Changing a minibinder against a methyltransferase domain, candidate by candidate

The target is a methylated-DNA-[protein]-cysteine S-methyltransferase DNA binding domain-containing protein from Apilactobacillus: MEKLYWDQVEYQKQKIYFTCTRKGINFINNPNTGISNIYNFYPKLDAEFVFNRRETEEYKIQLREYIDGTRKHFEVPVDLSTSKLNEQIYQKINDIDYGDTMDIKEFCDTYDFKEVDVQDAVVTNPLILIIPTHRILNVDYSEGYRKVADFKNLLLDLERK

The starting binder has 93 residues: MIIRIILDPSKTPSEIYRDIREELEDYLKSIDFFFDEDGNPIMKLVLDPSVSPSDVKFVINPSENGKYDFRVEIRKDDDSGNVIVILYARKRR

Modelled complex:
Amino acid sequence: MEKLYWDQVEYQKQKIYFTCTRKGINFINNPNTGISNIYNFYPKLDAEFVFNRRETEEYKIQLREYIDGTRKHFEVPVDLSTSKLNEQIYQKINDIDYGDTMDIKEFCDTYDFKEVDVQDAVVTNPLILIIPTHRILNVDYSEGYRKVADFKNLLLDLERK
Amino acid sequence: MIIRIILDPSKTPSEIYRDIREELEDYLKSIDFFFDEDGNPIMKLVLDPSVSPSDVKFVINPSENGKYDFRVEIRKDDDSGNVIVILYARKRR
């Protein structure tokens, strides 16, 4: 049983849960989605969810600042459990500056990744916003094609301002 | 057919979530859980149309160490034909 501290932020009336450990933030949920969605990203996780404002406050502040357009870079500890390949992919995605984007084919050619691996890393990203996978264009979300409610497009619009 | 779901008030929300997924595996279209403003768990289940509201029974396991009082709402969604279950778990004082 792992203790996860949880709280939420809102973006345009859409509730977004997040969790952290004592080591750092480890999960930011899809908008308007139950917190149990974390088990899709961490299938072996056995969590006890704990509300404790002291443990979550700094992450909540920075997430709110990003959402309101006043923060461009996150300065919080991250507790990410993922593959070495995904870590390498996320490192290069993190190099894409706020307000910039990169087509998935261009990204793969530039950094020598397979398109299938980058698509998988993007759709399995447990730390949206902090790992800015929304800045990779033309990703195939075949099972989750939410073209009008695509949170990615909201984030791109936010960053263009 | 009667599908009986045992709710154990001493279990965590994650344990109850896992138990429900295992018991309803073939009928469960989705299960999510949320927290209300007071931090109380709320679970929403969507069950396949082959299940009627009267086929599902929730049985609260008596527990002297129980952490939660449960309330269950079960209804059929007119648009989809799915059975919607809302499980409210309020922390005992």
């Amino acid at each position: 049983m792992e203790k996860l501290y949880w709280d939420q932020v809102e973006y345009q009336k859409q509730k977004i849960y997040f969790t952290c450990t004592r080591k750092g933030i480890n999960f930011i949920n899809n908008p308007n989605t139950g917190i149990s969605n974390i088990y899709n990203f961490y299938p072996k996780l056995d969590a006890e969810f704990v509300f404790n404002r002291r443990e979550t406050e700094e992450y909540k502040i920075q997430l709110r600042e990003y959402i309101d357009g006043t923060r461009k870079h996150f300065e919080v500890p991250v507790d990410l459990s993922t593959s070495k390949l995904n870590e390498q992919i996320y490192q290069k995605i993190n190099d894409i500056d706020y307000g910039d984007t990169m087509d998935i084919k261009e990204f793969c050619d530039t950094y020598d990744f397979k398109e299938v691996d980058v698509q998988d890393a993007v759709v399995t990203n447990p730390l949206i916003l902090i790992i800015p996978t929304h800045r990779i264009l033309n990703v195939d979300y075949s099972e989750g094609y939410r073209k009008v409610a695509d949170f990615k497009n909201l984030l791109l619009d936010l960053e263009r301002k | 057919m009667i599908i009986r779901i045992i709710l154990d008030p001493s279990k965590t929300p994650s344990e109850i979530y896992r138990d429900i997924r295992e018991e309803l595996e073939d009928y469960l279209k989705s299960i999510d859980f949320f927290f209300d403003e007071d931090g109380n768990p709320i679970m929403k289940l969507v069950l396949d149309p082959s299940v009627s509201p009267s086929d599902v029974k929730f049985v609260i396991n008596p527990s002297e160490n129980g952490k939660y009082d449960f309330r269950v709402e079960i209804r059929k969604d007119d648009d989809s034909g799915n059975v919607i279950v809302i499980l409210y778990a309020r922390k005992r004082r």

The site on the target includes a helical stretch (I35, S36, Y39, N40), strand residues (W6, K15, Y17, D46, E48, F49) and loop residues (M1, T33, G34, L45, F51). The binder meets it with its first helix and second strand. All structures and binding outcomes here come from computation, not measurement. Changes always refer to the binder, and each candidate is built on and compared with the incumbent, the best design so far.

The first candidate is Y17E+I31N. The binder's helix residue Y17 rests against target S36 and Y39, while its strand residue I31 only grazes S36. Applied to the incumbent, the pair strongly disfavors predicted binding. No reliable pose emerges, so new contacts cannot be read. Both changes trade a largely nonpolar side chain for a polar one, and either could be responsible.

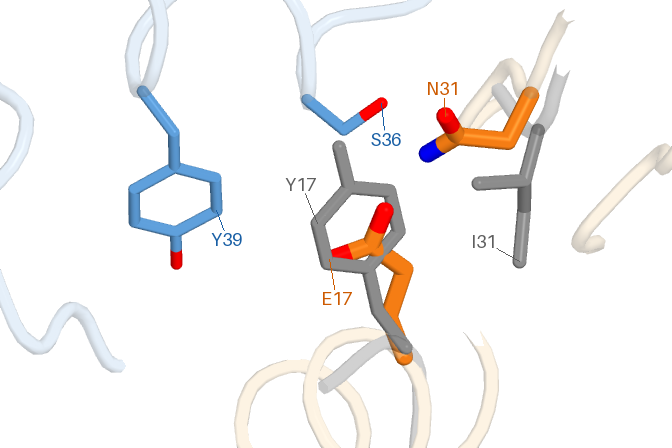
Y17E+I31N near target S36 and Y39, with old side chains in gray, new ones in orange and target residues in blue. These views use one predicted model apiece and draw its polar contacts as dashes; a bond that most other predictions lack is treated as absent in the text.

Y17F+F35L removes the tyrosine's hydroxyl and shrinks F35, a second-strand residue that lies against target W6, I35 and F49 and hydrogen-bonds through its backbone to target Y17. The variant shows greatly reduced predicted binding, again without a dependable pose. Leucine may fill that aromatic patch poorly, but the missing hydroxyl could also matter.

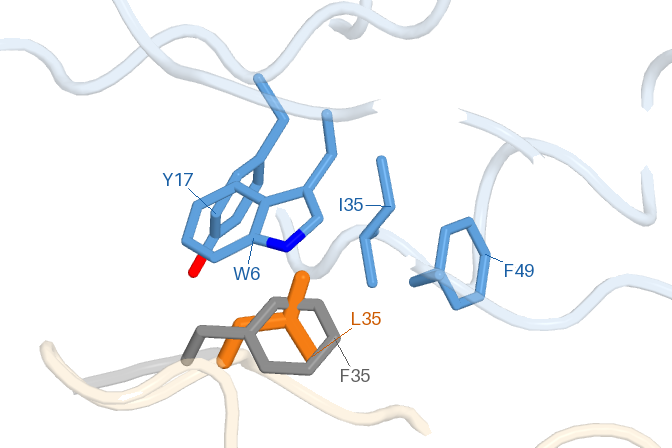
F35L with target W6, Y17, I35 and F49.

S14G removes a helix side chain that hydrogen-bonds to target Y39 and the backbone of A47. In this variant, predicted recognition of the target is improved, and it becomes the incumbent. G14 bonds to target Y39 through its backbone. Binder T12 gains a hydrogen bond to target D46 and binder P13 meets target F49, although the binder's strand loses some packing. Glycine may let the helix settle differently against the target.

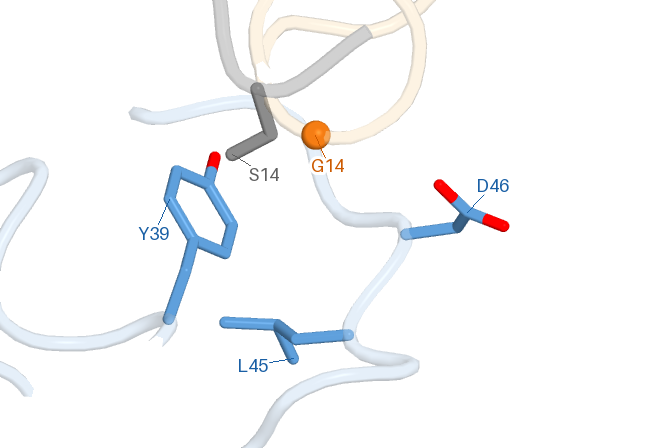
S14G with target Y39, L45 and D46, the old binder laid onto the new pose.

D8S alters a loop residue with no lasting target contact. The bottom line is much poorer predicted binding. S8 makes no steady contact either. Elsewhere, binder F33 gains packing but loses its backbone bond to target S36, and binder P13 and R18 lose contacts. The cause is unclear, though aspartate may help shape the loop before the helix.

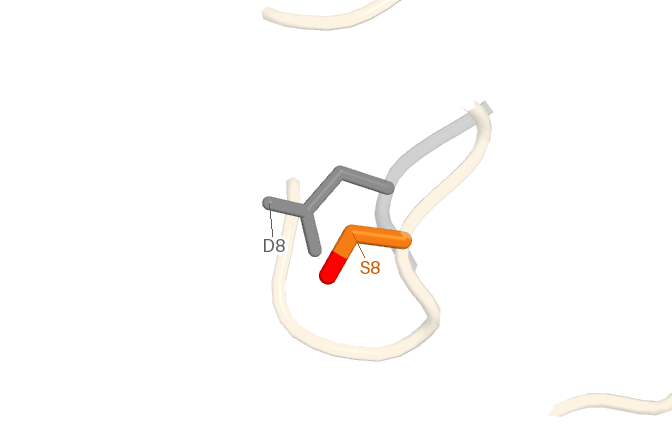
D8S, with no target residue close enough to draw.

T12S+P13F changes loop residue T12, which touches target M1 and hydrogen-bonds to D46, and helix residue P13, which touches target F49. Predicted affinity is essentially unaltered, so the incumbent stays. S12 keeps only the M1 contact, and F13 finds no steady partner. New hydrogen bonds from binder D32 to target G34 and S36 may offset the losses.

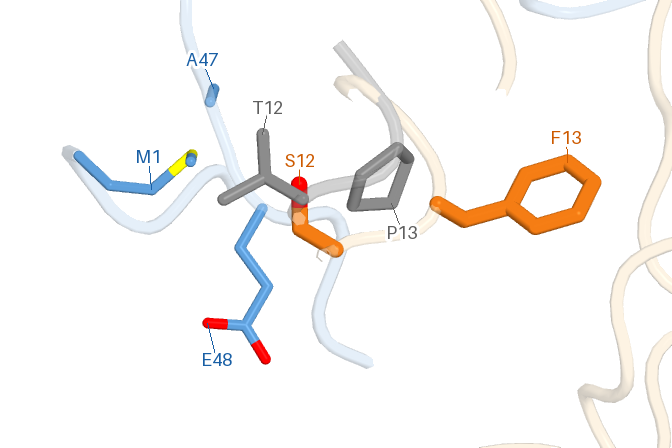
T12S+P13F with target M1, A47 and E48, the old binder laid onto the new pose.

R18L+F33L changes both helix and strand. R18 forms a salt bridge with target D46 and hydrogen-bonds to the backbone of P43 and L45. F33 lies against target S36 and Y39 and makes backbone bonds to I35 and S36. Applied to the incumbent, the pair favors predicted binding and is carried forward. L18 now leans on target Y39, while L33 keeps the backbone bonds and nestles against target I35 and F49. Nonpolar packing plausibly outweighs an exposed salt bridge, though neither change can take the credit alone.

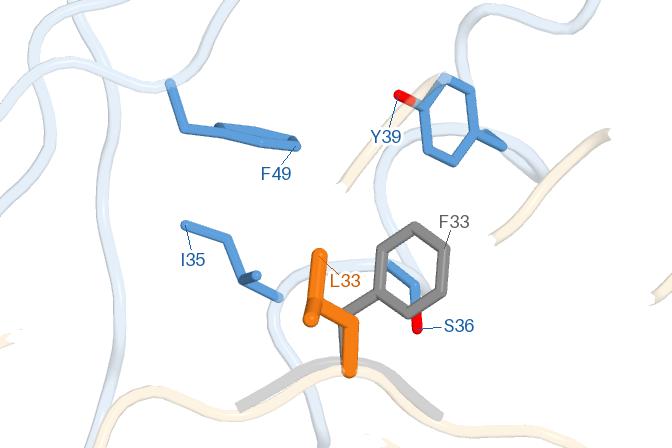
F33L with target I35, S36, Y39 and F49.

F34D puts a charge on the second strand, where the ring lies over target T33 and G34. The variant shows sharply reduced predicted binding. Yet D34 forms a salt bridge with target K15 and a hydrogen bond with target Y17. These apparently fail to repay the lost ring packing and the cost of drawing a charge out of water.

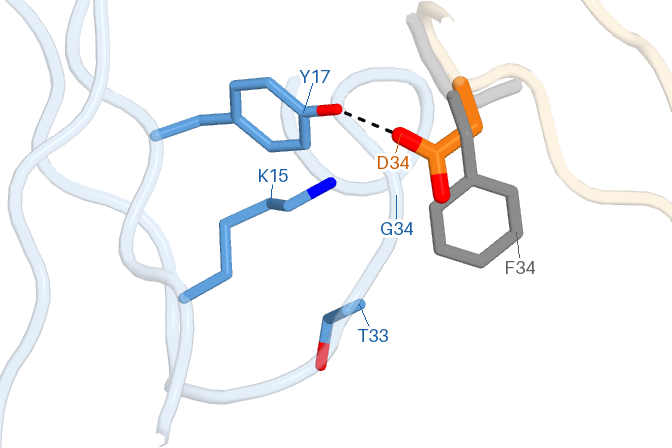
F34D with target K15, Y17, T33 and G34.

E15D+F34L shortens helix residue E15, which touches target M1 and sits near the like charge of D46, and replaces the ring over target T33 and G34. Predicted recognition is poorer than in the incumbent. D15 loses M1 but stays near D46, and L34 reaches only G34. Both cover less surface, which may explain the decline.

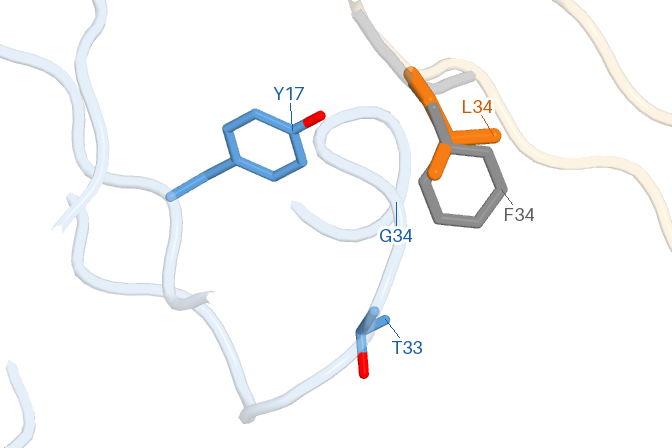
F34L with target Y17, T33 and G34.

G14Y+Y17Q changes two helix positions: G14, now just brushing target Y39 and F49, and Y17, set against target S36 and Y39. The bottom line is far poorer predicted binding. Y14 presses on target Y39 and D46, and Q17 hydrogen-bonds to S36, but binder T12 and E15 lose their packing. Bulk at 14 may displace the helix, or the ring at 17 may be missed.

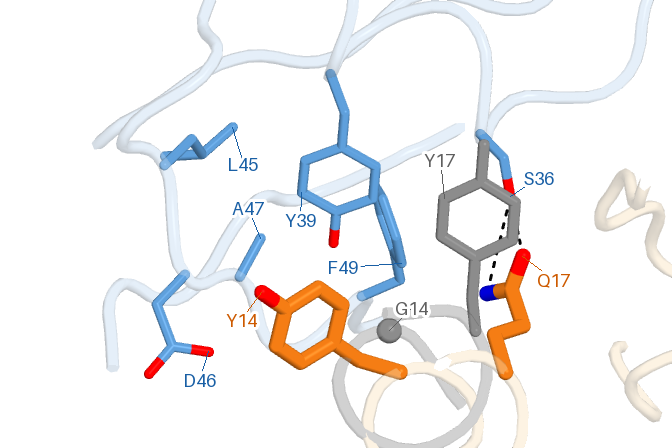
G14Y+Y17Q with target S36, Y39, L45, D46, A47 and F49.

E15R+L33M reverses the charge beside target M1 and D46 and lengthens the side chain against target I35 and F49. Predicted affinity is about the same, and the pair is not kept. R15 gives up M1 for a salt bridge with D46, M33 reproduces leucine's contacts, and binder F35 adds packing on target Y17. Correcting the charge mismatch brings no evident net gain here.

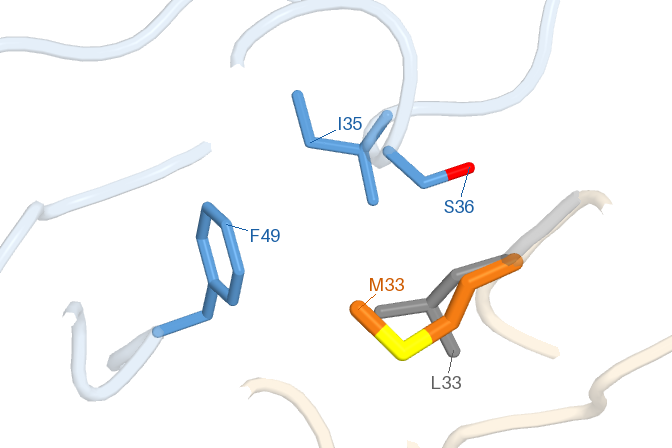
L33M with target I35, S36 and F49.

E15Q+L18E neutralizes the residue touching target M1 and charges the one resting on target Y39. Applied to the incumbent, the pair heavily disfavors predicted binding. Q15 keeps M1, but E18 holds no steady contact and binder T12 loses M1. Glutamate probably suits neither the Y39 ring nor the acidic D46 nearby, although its effect is not isolated.

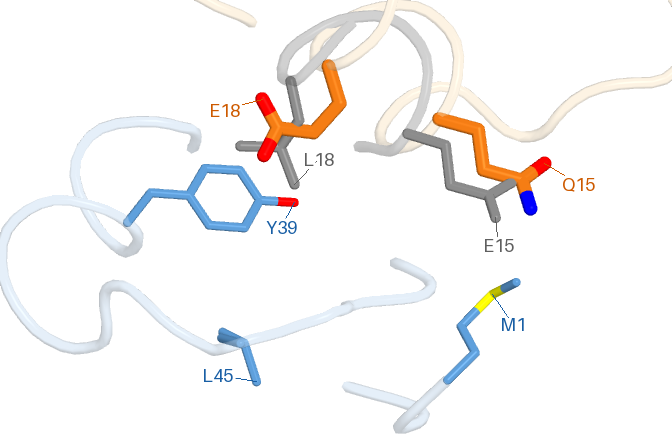
E15Q+L18E with target M1, Y39 and L45.

F34D+G39Q again replaces the ring over target T33 and G34, and adds a side chain at third-strand G39, which scarcely reaches target W6. The variant shows roughly unchanged predicted binding, and the incumbent stands. D34 engages target K15 and Y17 as before, while Q39 lies against target W6 and F51. Since F34D alone fares far worse, G39Q appears to compensate, probably by covering those rings.

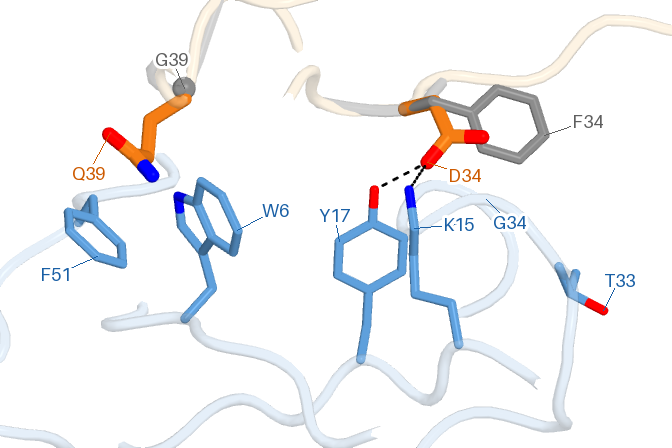
F34D+G39Q with target W6, K15, Y17, T33, G34 and F51.

K11Q removes a charge from a loop residue without a steady target partner. Predicted recognition is about equal to the incumbent's, and the change is left behind. Q11 also makes no lasting contact, consistent with a position outside the interface.

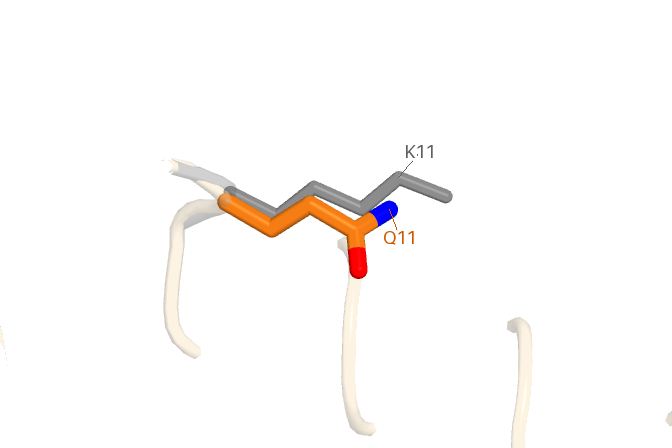
K11Q, with no target residue near enough to show.

Y17L+F34G removes two binder rings, one against target S36 and Y39, the other over target T33 and G34. The bottom line is much poorer predicted binding. No trustworthy pose results. Losing packing on both helix and strand is a likely cause, and glycine may also loosen the strand.

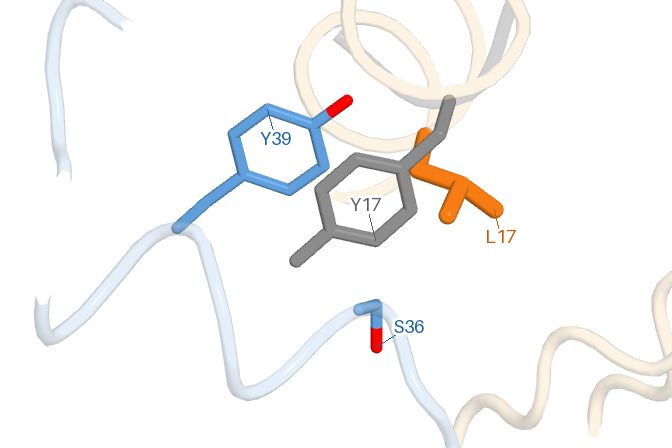
Y17L with target S36 and Y39.

F34L by itself replaces the ring over target T33 and G34. Predicted affinity is severely compromised. L34 touches only G34, suggesting that a branched side chain cannot cover this stretch as a flat ring does. The contacts do not explain why the decline is milder when E15D accompanies it.

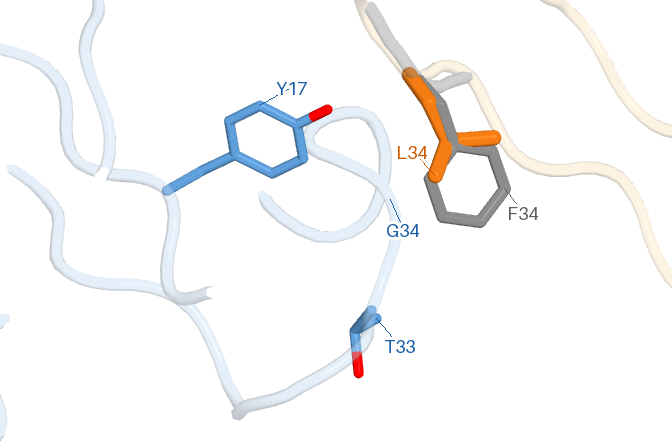
F34L beside target Y17, T33 and G34.

L33M+G39Q changes the leucine against target I35 and F49 and the glycine at the edge of target W6. Applied to the incumbent, the pair favors predicted binding and is adopted. M33 preserves the packing and backbone bonds, Q39 covers target W6 and F51, and binder F35 gains contact with target Y17. The earlier compensation for F34D points to Q39 as the likelier contributor, though methionine may help too.

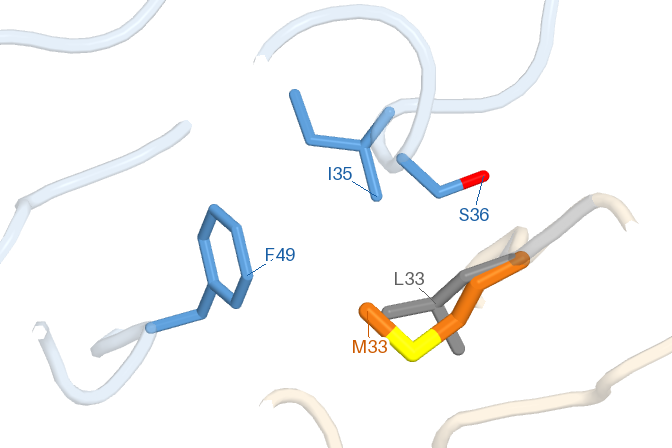
L33M with target I35, S36 and F49.

That candidate is the best overall. It carries S14G+R18L+F33M+G39Q, has a confidently modelled interface and is predicted to bind far better than the start: MIIRIILDPSKTPGEIYLDIREELEDYLKSIDMFFDEDQNPIMKLVLDPSVSPSDVKFVINPSENGKYDFRVEIRKDDDSGNVIVILYARKRR

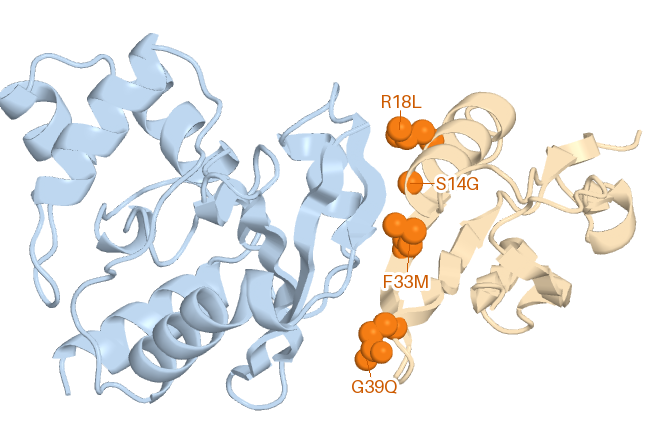
The whole final complex, target in pale blue and binder in pale orange, with side chains that differ from the start as orange spheres.

Against this target, the predictions favor broad packing around a strand anchored by backbone hydrogen bonds to target Y17, I35 and S36. On that strand, they favor methionine or leucine at binder position 33 against target I35 and F49, and phenylalanine at 34 over target T33 and G34. Phenylalanine at 35 fits among target W6, Y17, I35 and F49, though its only replacement comes paired with another change. Glutamine at binder position 39 extends the interface to target W6 and F51.

On the binder's helix, the predictions favor glycine at 14, with tyrosine at 17 and leucine at 18 against target Y39. Every candidate replacing binder Y17 fares much worse, although each carries a second change. The predictions argue against losing binder D8, shrinking F34 and, less certainly, placing bulk at 14 or an acid at 18. New salt bridges to target K15 or D46 give no predicted net gain in these candidates, so they are a poor reason to surrender packing.